# Design review: a minibinder against a bacterial DUF4287 domain-containing protein

A tyrosine on one of the target's helices was the most distinctive residue of this site, offering both an aromatic ring and a hydrogen-bonding hydroxyl. The target was a bacterial DUF4287 domain-containing protein, and the binder was a helical miniprotein of 93 residues.

Target sequence: MSPHGIVAPPPPPDRQKAKGPASYFPSIETTYGQPVQHWIDLADARLDAEPHMQVVAWLKAEHGLGHGHANAVVAFVKAARSA

Starting binder sequence: SKEEIREKLFKLLDEIFEVMKKSKTAKEFLKKGRKLVFKSYKKIFPNKPNPKVLELLLYALDWIAGEMDKNGKDEDAAENIIEIMKIAFSDVQ

This is the structural model for those sequences.
């Protein structure tokens, strides 16, 4: 569970596409074989200590995420924290 | 100021989106986009470089170009990338 209670969004209704950062979540789950909540929890914990670009760099280096996927996860958490 | 820099970066991201809409191919987009990014980056950071911002801007171009190559021009996909990048730049120094 992330420190700020950030929860993966539900899948969009039939025939609708997710928008913004969440649009990448299906490919993230397919590519890395982990629920997107796993990545959200890691990013949320890390964002307490580090800014966006450093958390992205950490996800890429330590967890093998692609640059776009890491940005989408971090951006989702930042936007959710501001909601 | 931080607010001024953020405002200029958001404007640059909007301009990148406009270049994507006017470009017919990913190659055309990258050529025009890189020109725009380097020109604007020098204006935003005239004295002290911020290489992490430049890296992220160039990656945004590559990301959009990759979408154009794989999936054709998709304004929704490009808009999602721009939204992500605006969030990324919201805390830039």

All structures and changes in binding described here were computed, and none was measured.

That tyrosine, Tyr24, shared the site with target residues including Met53, His67, Asn71 and Lys78. The binder faced them with helices 3 and 4 and the loop that followed. Each mutant was made from, and compared with, the working design, meaning the best sequence up to that point.

## Helix 4 and the binder's outer surface

The first mutation was methionine 85 to asparagine, in binder helix 4, where the methionine had no lasting contact with the target. Computed binding went up sharply, and the mutant became the working design. Asn85 only grazed target Asn71, while binder Asn80 lost its contact with target Lys19. A shorter, polar side chain may have suited the neighbourhood of Asn71, but these contacts did not explain so large a gain.

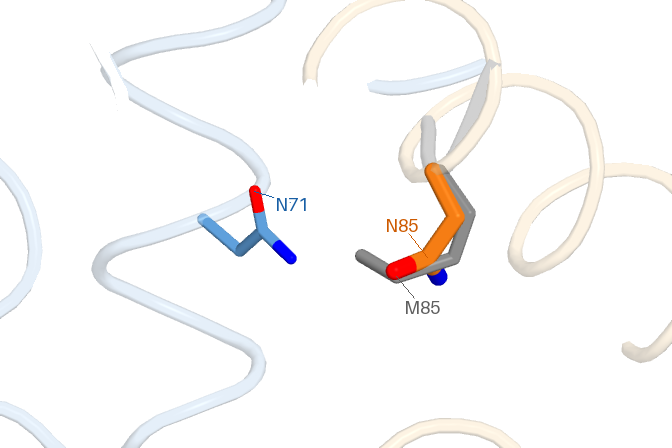
Methionine 85 to asparagine beside target Asn71, with the old side chain in gray, the new one in orange and the target in blue. Here and below, any dashes link polar atoms that lie close in one sampled model; some don't hold up in repeat predictions, and the text doesn't count them.

Isoleucine 84 to histidine altered a binder residue nestled among target Pro21, Tyr24, Asn71, Ala72 and Ala75. Predicted affinity was far lower, and Ile84 stayed. The mutant could not be placed on the target with confidence. This largely nonpolar pocket was probably a poor home for a polar imidazole ring.

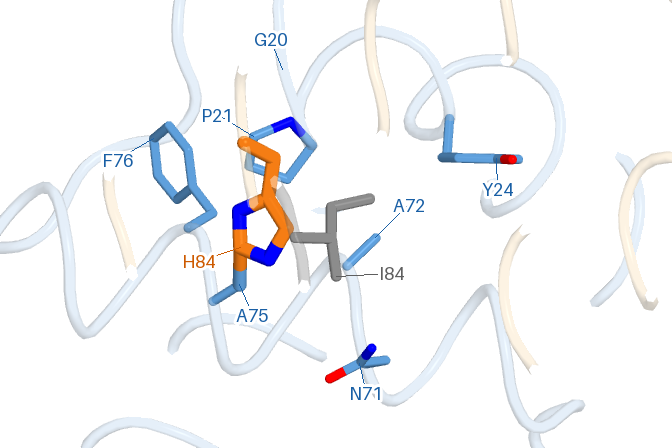
Isoleucine 84 to histidine, with target residues including Pro21, Tyr24, Asn71, Ala72 and Ala75.

In binder helix 2, lysine 27 to glutamate reversed the charge of a residue that did not engage the target. Computed binding was essentially unchanged, and the mutation was not kept. The glutamate also lay away from the target, presumably too far for its charge to matter.

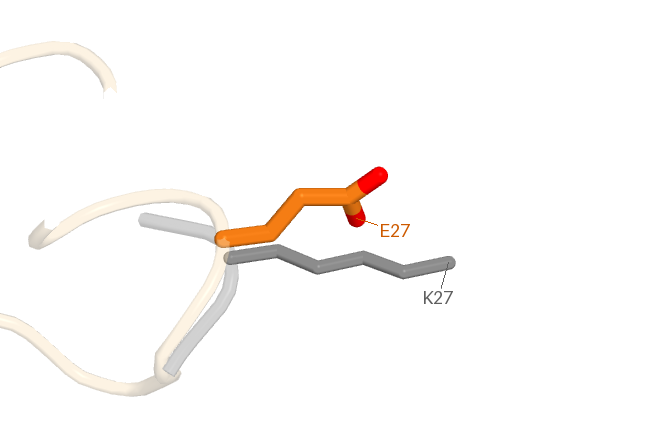
Lysine 27 to glutamate, with no target residue near enough to be drawn.

Aspartate 74 to tyrosine fell in a binder loop, at another position without a stable target contact. Predicted affinity stayed about level, so Asp74 remained. The ring found no steady partner either, which likely explained the lack of effect.

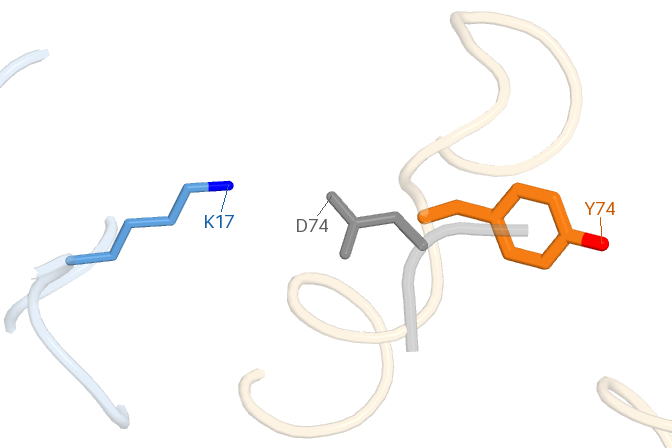
Aspartate 74 to tyrosine, shown with target Lys17.

At the end of helix 4, serine 90 to glutamate replaced a side chain that lightly touched target Lys78 in the working design. The mutation was expected neither to enhance nor to reduce affinity and was set aside. Despite its complementary charge, Glu90 only brushed the lysine, perhaps because binder Asp91 already supplied a salt bridge there.

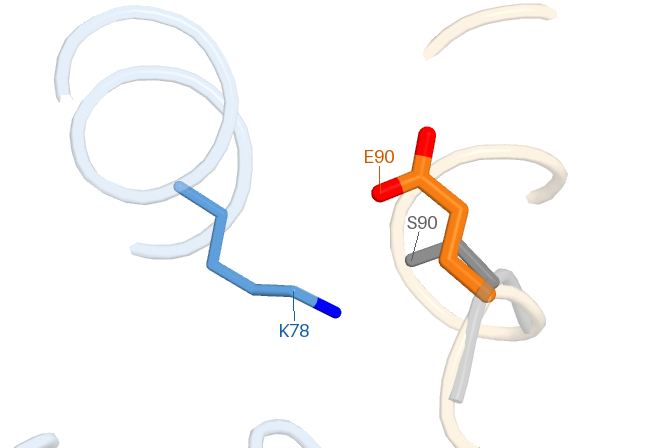
Serine 90 to glutamate, shown with target Lys78.

## The Met53 patch, the central pocket and His67

Leucine 56 to alanine shortened a side chain in binder helix 3 that rested against target Met53. Computed binding went up, and Ala56 joined Asn85 in the working design. The alanine kept only light contact with the methionine. Leucine may have crowded this spot, and alanine's strong preference for helices may also have helped.

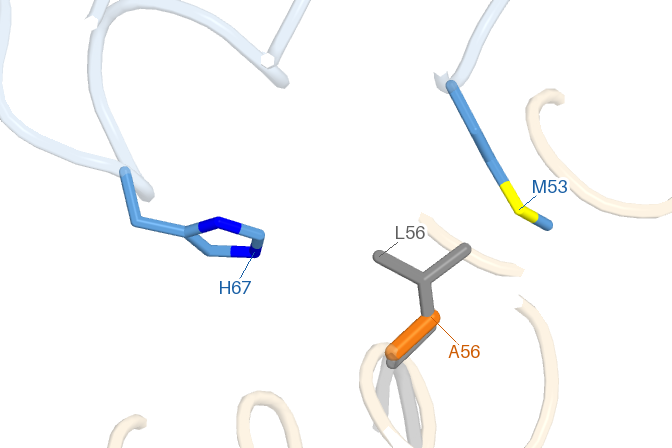
Leucine 56 to alanine, with target Met53 and His67.

One helical turn away, lysine 52 to valine changed a binder residue that just reached target Met53. There was no appreciable shift in predicted affinity, and Lys52 was retained. Valine sat more fully against the methionine, suggesting that extra nonpolar contact at this edge was worth little.

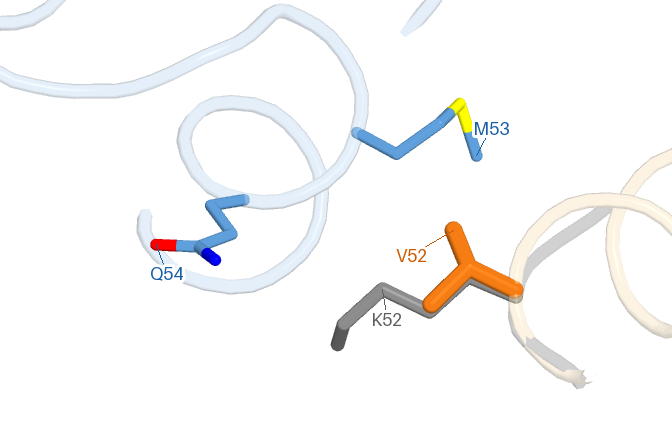
Lysine 52 to valine, with target Met53 and Gln54.

Isoleucine 84 to tyrosine returned to the binder residue in the pocket lined by target Pro21, Tyr24, Asn71, Ala72 and Ala75. Computed binding went down steeply, and the mutant was dropped. No reliable bound arrangement emerged. Taken with the histidine result, this suggested a pocket suited to a compact aliphatic side chain, with little tolerance for rigid rings bearing polar groups.

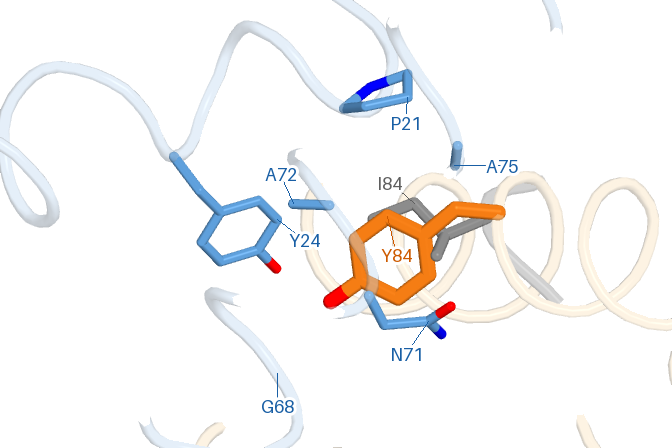
Isoleucine 84 to tyrosine among target Pro21, Tyr24, Gly68, Asn71, Ala72 and Ala75.

In helix 3, tyrosine 59 to leucine removed a ring that lay against target His67 and hydrogen-bonded through its hydroxyl to target Lys60. Predicted affinity was higher, and the mutation was carried forward. Leu59 kept the His67 contact without the hydrogen bond. A bond to a flexible lysine often earns little in competition with water, and leucine may have fitted the histidine more comfortably.

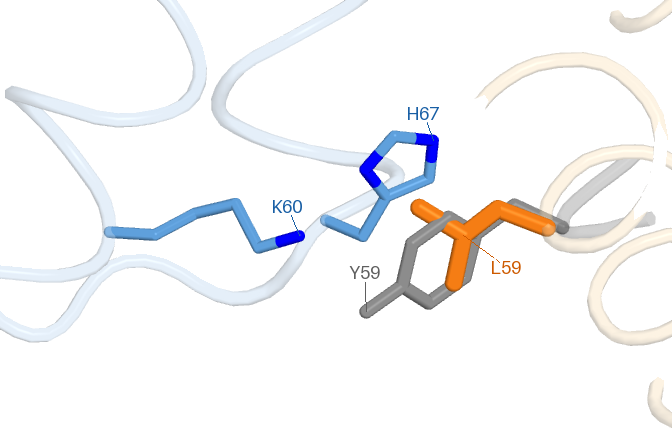
Tyrosine 59 to leucine, with target Lys60 and His67.

Leucine 59 to lysine then put a positive charge where the new leucine met target His67. This mutation was expected to reduce affinity, so Leu59 stayed. The lysine still touched His67, but its charge came close to target Lys60, making repulsion the likely cause.

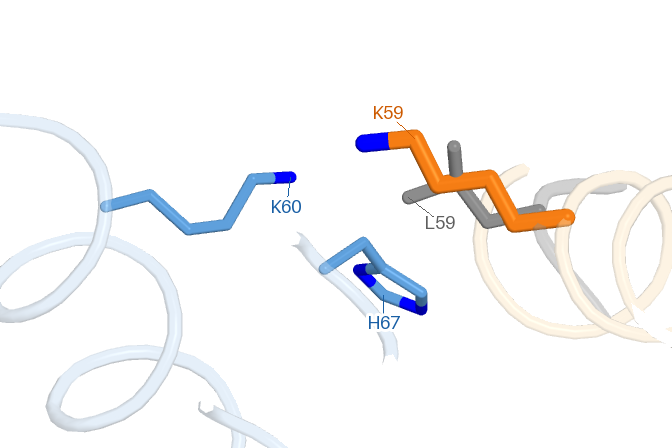
Leucine 59 to lysine, with target Lys60 and His67.

## The polar edges and the His52 contact

Aspartate 91 to tyrosine, in the loop after helix 4, replaced the binder's salt-bridge partner for target Lys78. Predicted affinity was much lower, and the aspartate was kept. Tyr91 leaned on the lysine, but the salt bridge was gone, as was a hydrogen bond from binder Ser90 to Lys78. Contact with a neutral ring apparently could not replace those polar interactions.

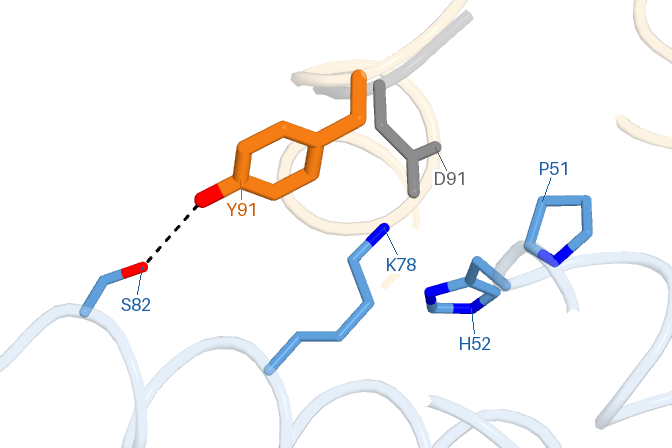
Aspartate 91 to tyrosine, with target Pro51, His52, Lys78 and Ser82.

Toward the other end of helix 4, asparagine 80 to aspartate changed a residue that sat against target Gly20 and hydrogen-bonded to its backbone and to target Ser23. Computed binding held about steady, and the working design kept Asn80. Aspartate made the same contacts, so hydrogen-bonding geometry seemed to matter more here than charge.

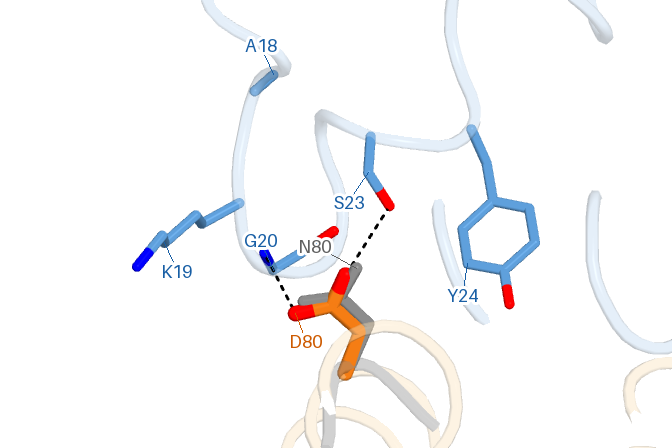
Asparagine 80 to aspartate, with target Ala18, Lys19, Gly20, Ser23 and Tyr24.

Alanine 88 to valine enlarged a binder side chain tucked against target His52. A large fall in computed binding followed, and Ala88 remained. Valine reached target Met53 as well as His52, while binder Trp63 gained contact with target His67 and binder Ile84 with target Gly20. The added contacts did not explain the loss, although a branched side chain in a tight space might have shifted the helix into a poorer fit.

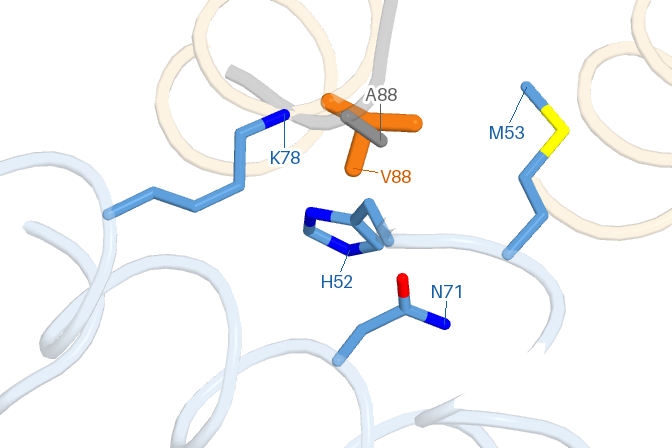
Alanine 88 to valine, with target His52, Met53, Asn71 and Lys78.

## Around Tyr24 and Met53

Tryptophan 63 to phenylalanine altered the helix 3 residue that hydrogen-bonded to target Tyr24 and lay across Tyr24, Gly68 and Asn71. The mutant had lower predicted affinity and was not adopted. Phe63 retained only the Gly68 contact. Elsewhere, binder Asn85 gained a hydrogen bond to target Asn71, and binder Lys52 met target Met53 as Ala56 lost touch with it. These adjustments apparently did not make up for the indole's broad surface and NH donor.

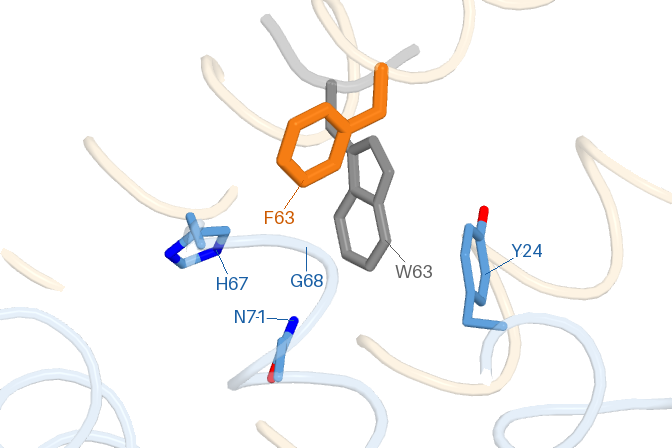
Tryptophan 63 to phenylalanine, with target Tyr24, His67, Gly68 and Asn71.

A turn further along, glutamate 67 to proline replaced a binder residue that skimmed target Tyr24. Computed binding went down, leaving Glu67 in place. Proline made no persistent target contact, and binder Ala56 again parted from target Met53. Because proline lacks a backbone NH, distortion of helix 3 was a plausible cause.

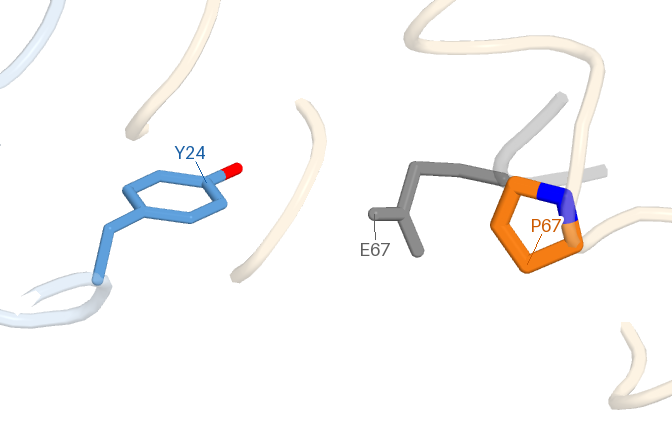
Glutamate 67 to proline, shown with target Tyr24.

Phenylalanine 89 to leucine, in helix 4, removed a ring that pressed against target Met53. Predicted affinity was much the same, and the mutation was not taken up. Leu89 had no steady contact with the target, implying that the ring's contact had contributed little.

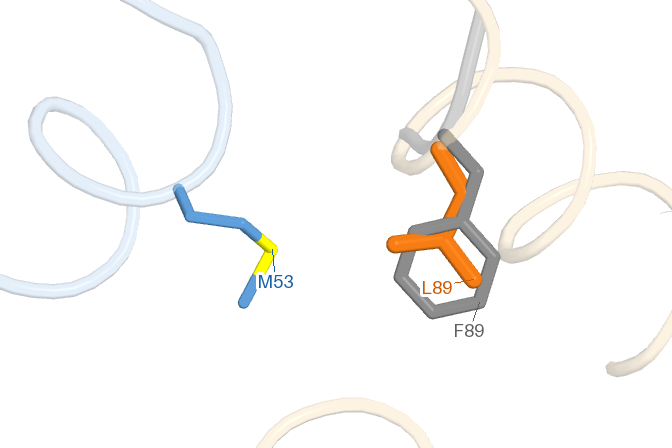
Phenylalanine 89 to leucine, shown with target Met53.

## The interface as a whole

The best design combined methionine 85 to asparagine, leucine 56 to alanine and tyrosine 59 to leucine. Its predicted affinity was far higher than that of the start, and its interface was modelled with confidence.

Final binder sequence: SKEEIREKLFKLLDEIFEVMKKSKTAKEFLKKGRKLVFKSYKKIFPNKPNPKVLEALLLALDWIAGEMDKNGKDEDAAENIIEINKIAFSDVQ

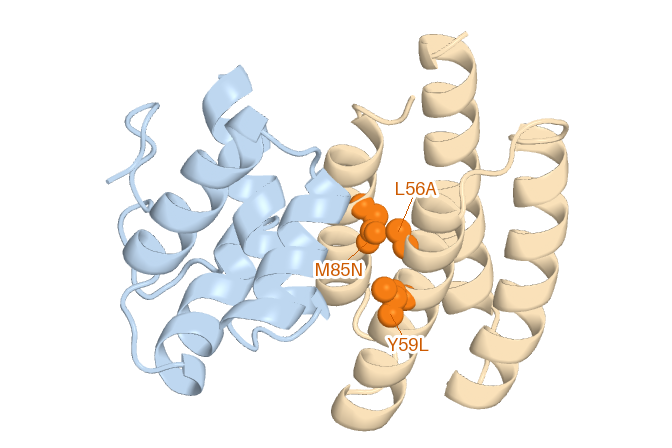
The whole final complex, with the target in pale blue, the binder in pale orange and the side chains that differ from the start as orange spheres.

The predictions favored an interface carried by binder Ile84, Trp63, Ala88 and Asp91. Position 84 called for a compact aliphatic side chain in the pocket beside target Tyr24, and position 63 for a broad ring able to hydrogen-bond to that tyrosine. Position 88 favored a small residue against target His52, and position 91 an acid paired with target Lys78. Binder Ile87 also met target Ala75 and Lys78, but was never varied.

Around this core, computed binding favored asparagine over methionine at binder position 85, alanine over leucine at 56, and leucine over tyrosine or lysine at 59. Asparagine and aspartate served about equally at 80, and the mutations tried at 27, 52, 74, 89 and 90 made little difference. The predictions argued against polar rings at 84, added bulk at 88, a smaller ring at 63, loss of the acid at 91, a positive charge near target Lys60, and proline at position 67 in binder helix 3.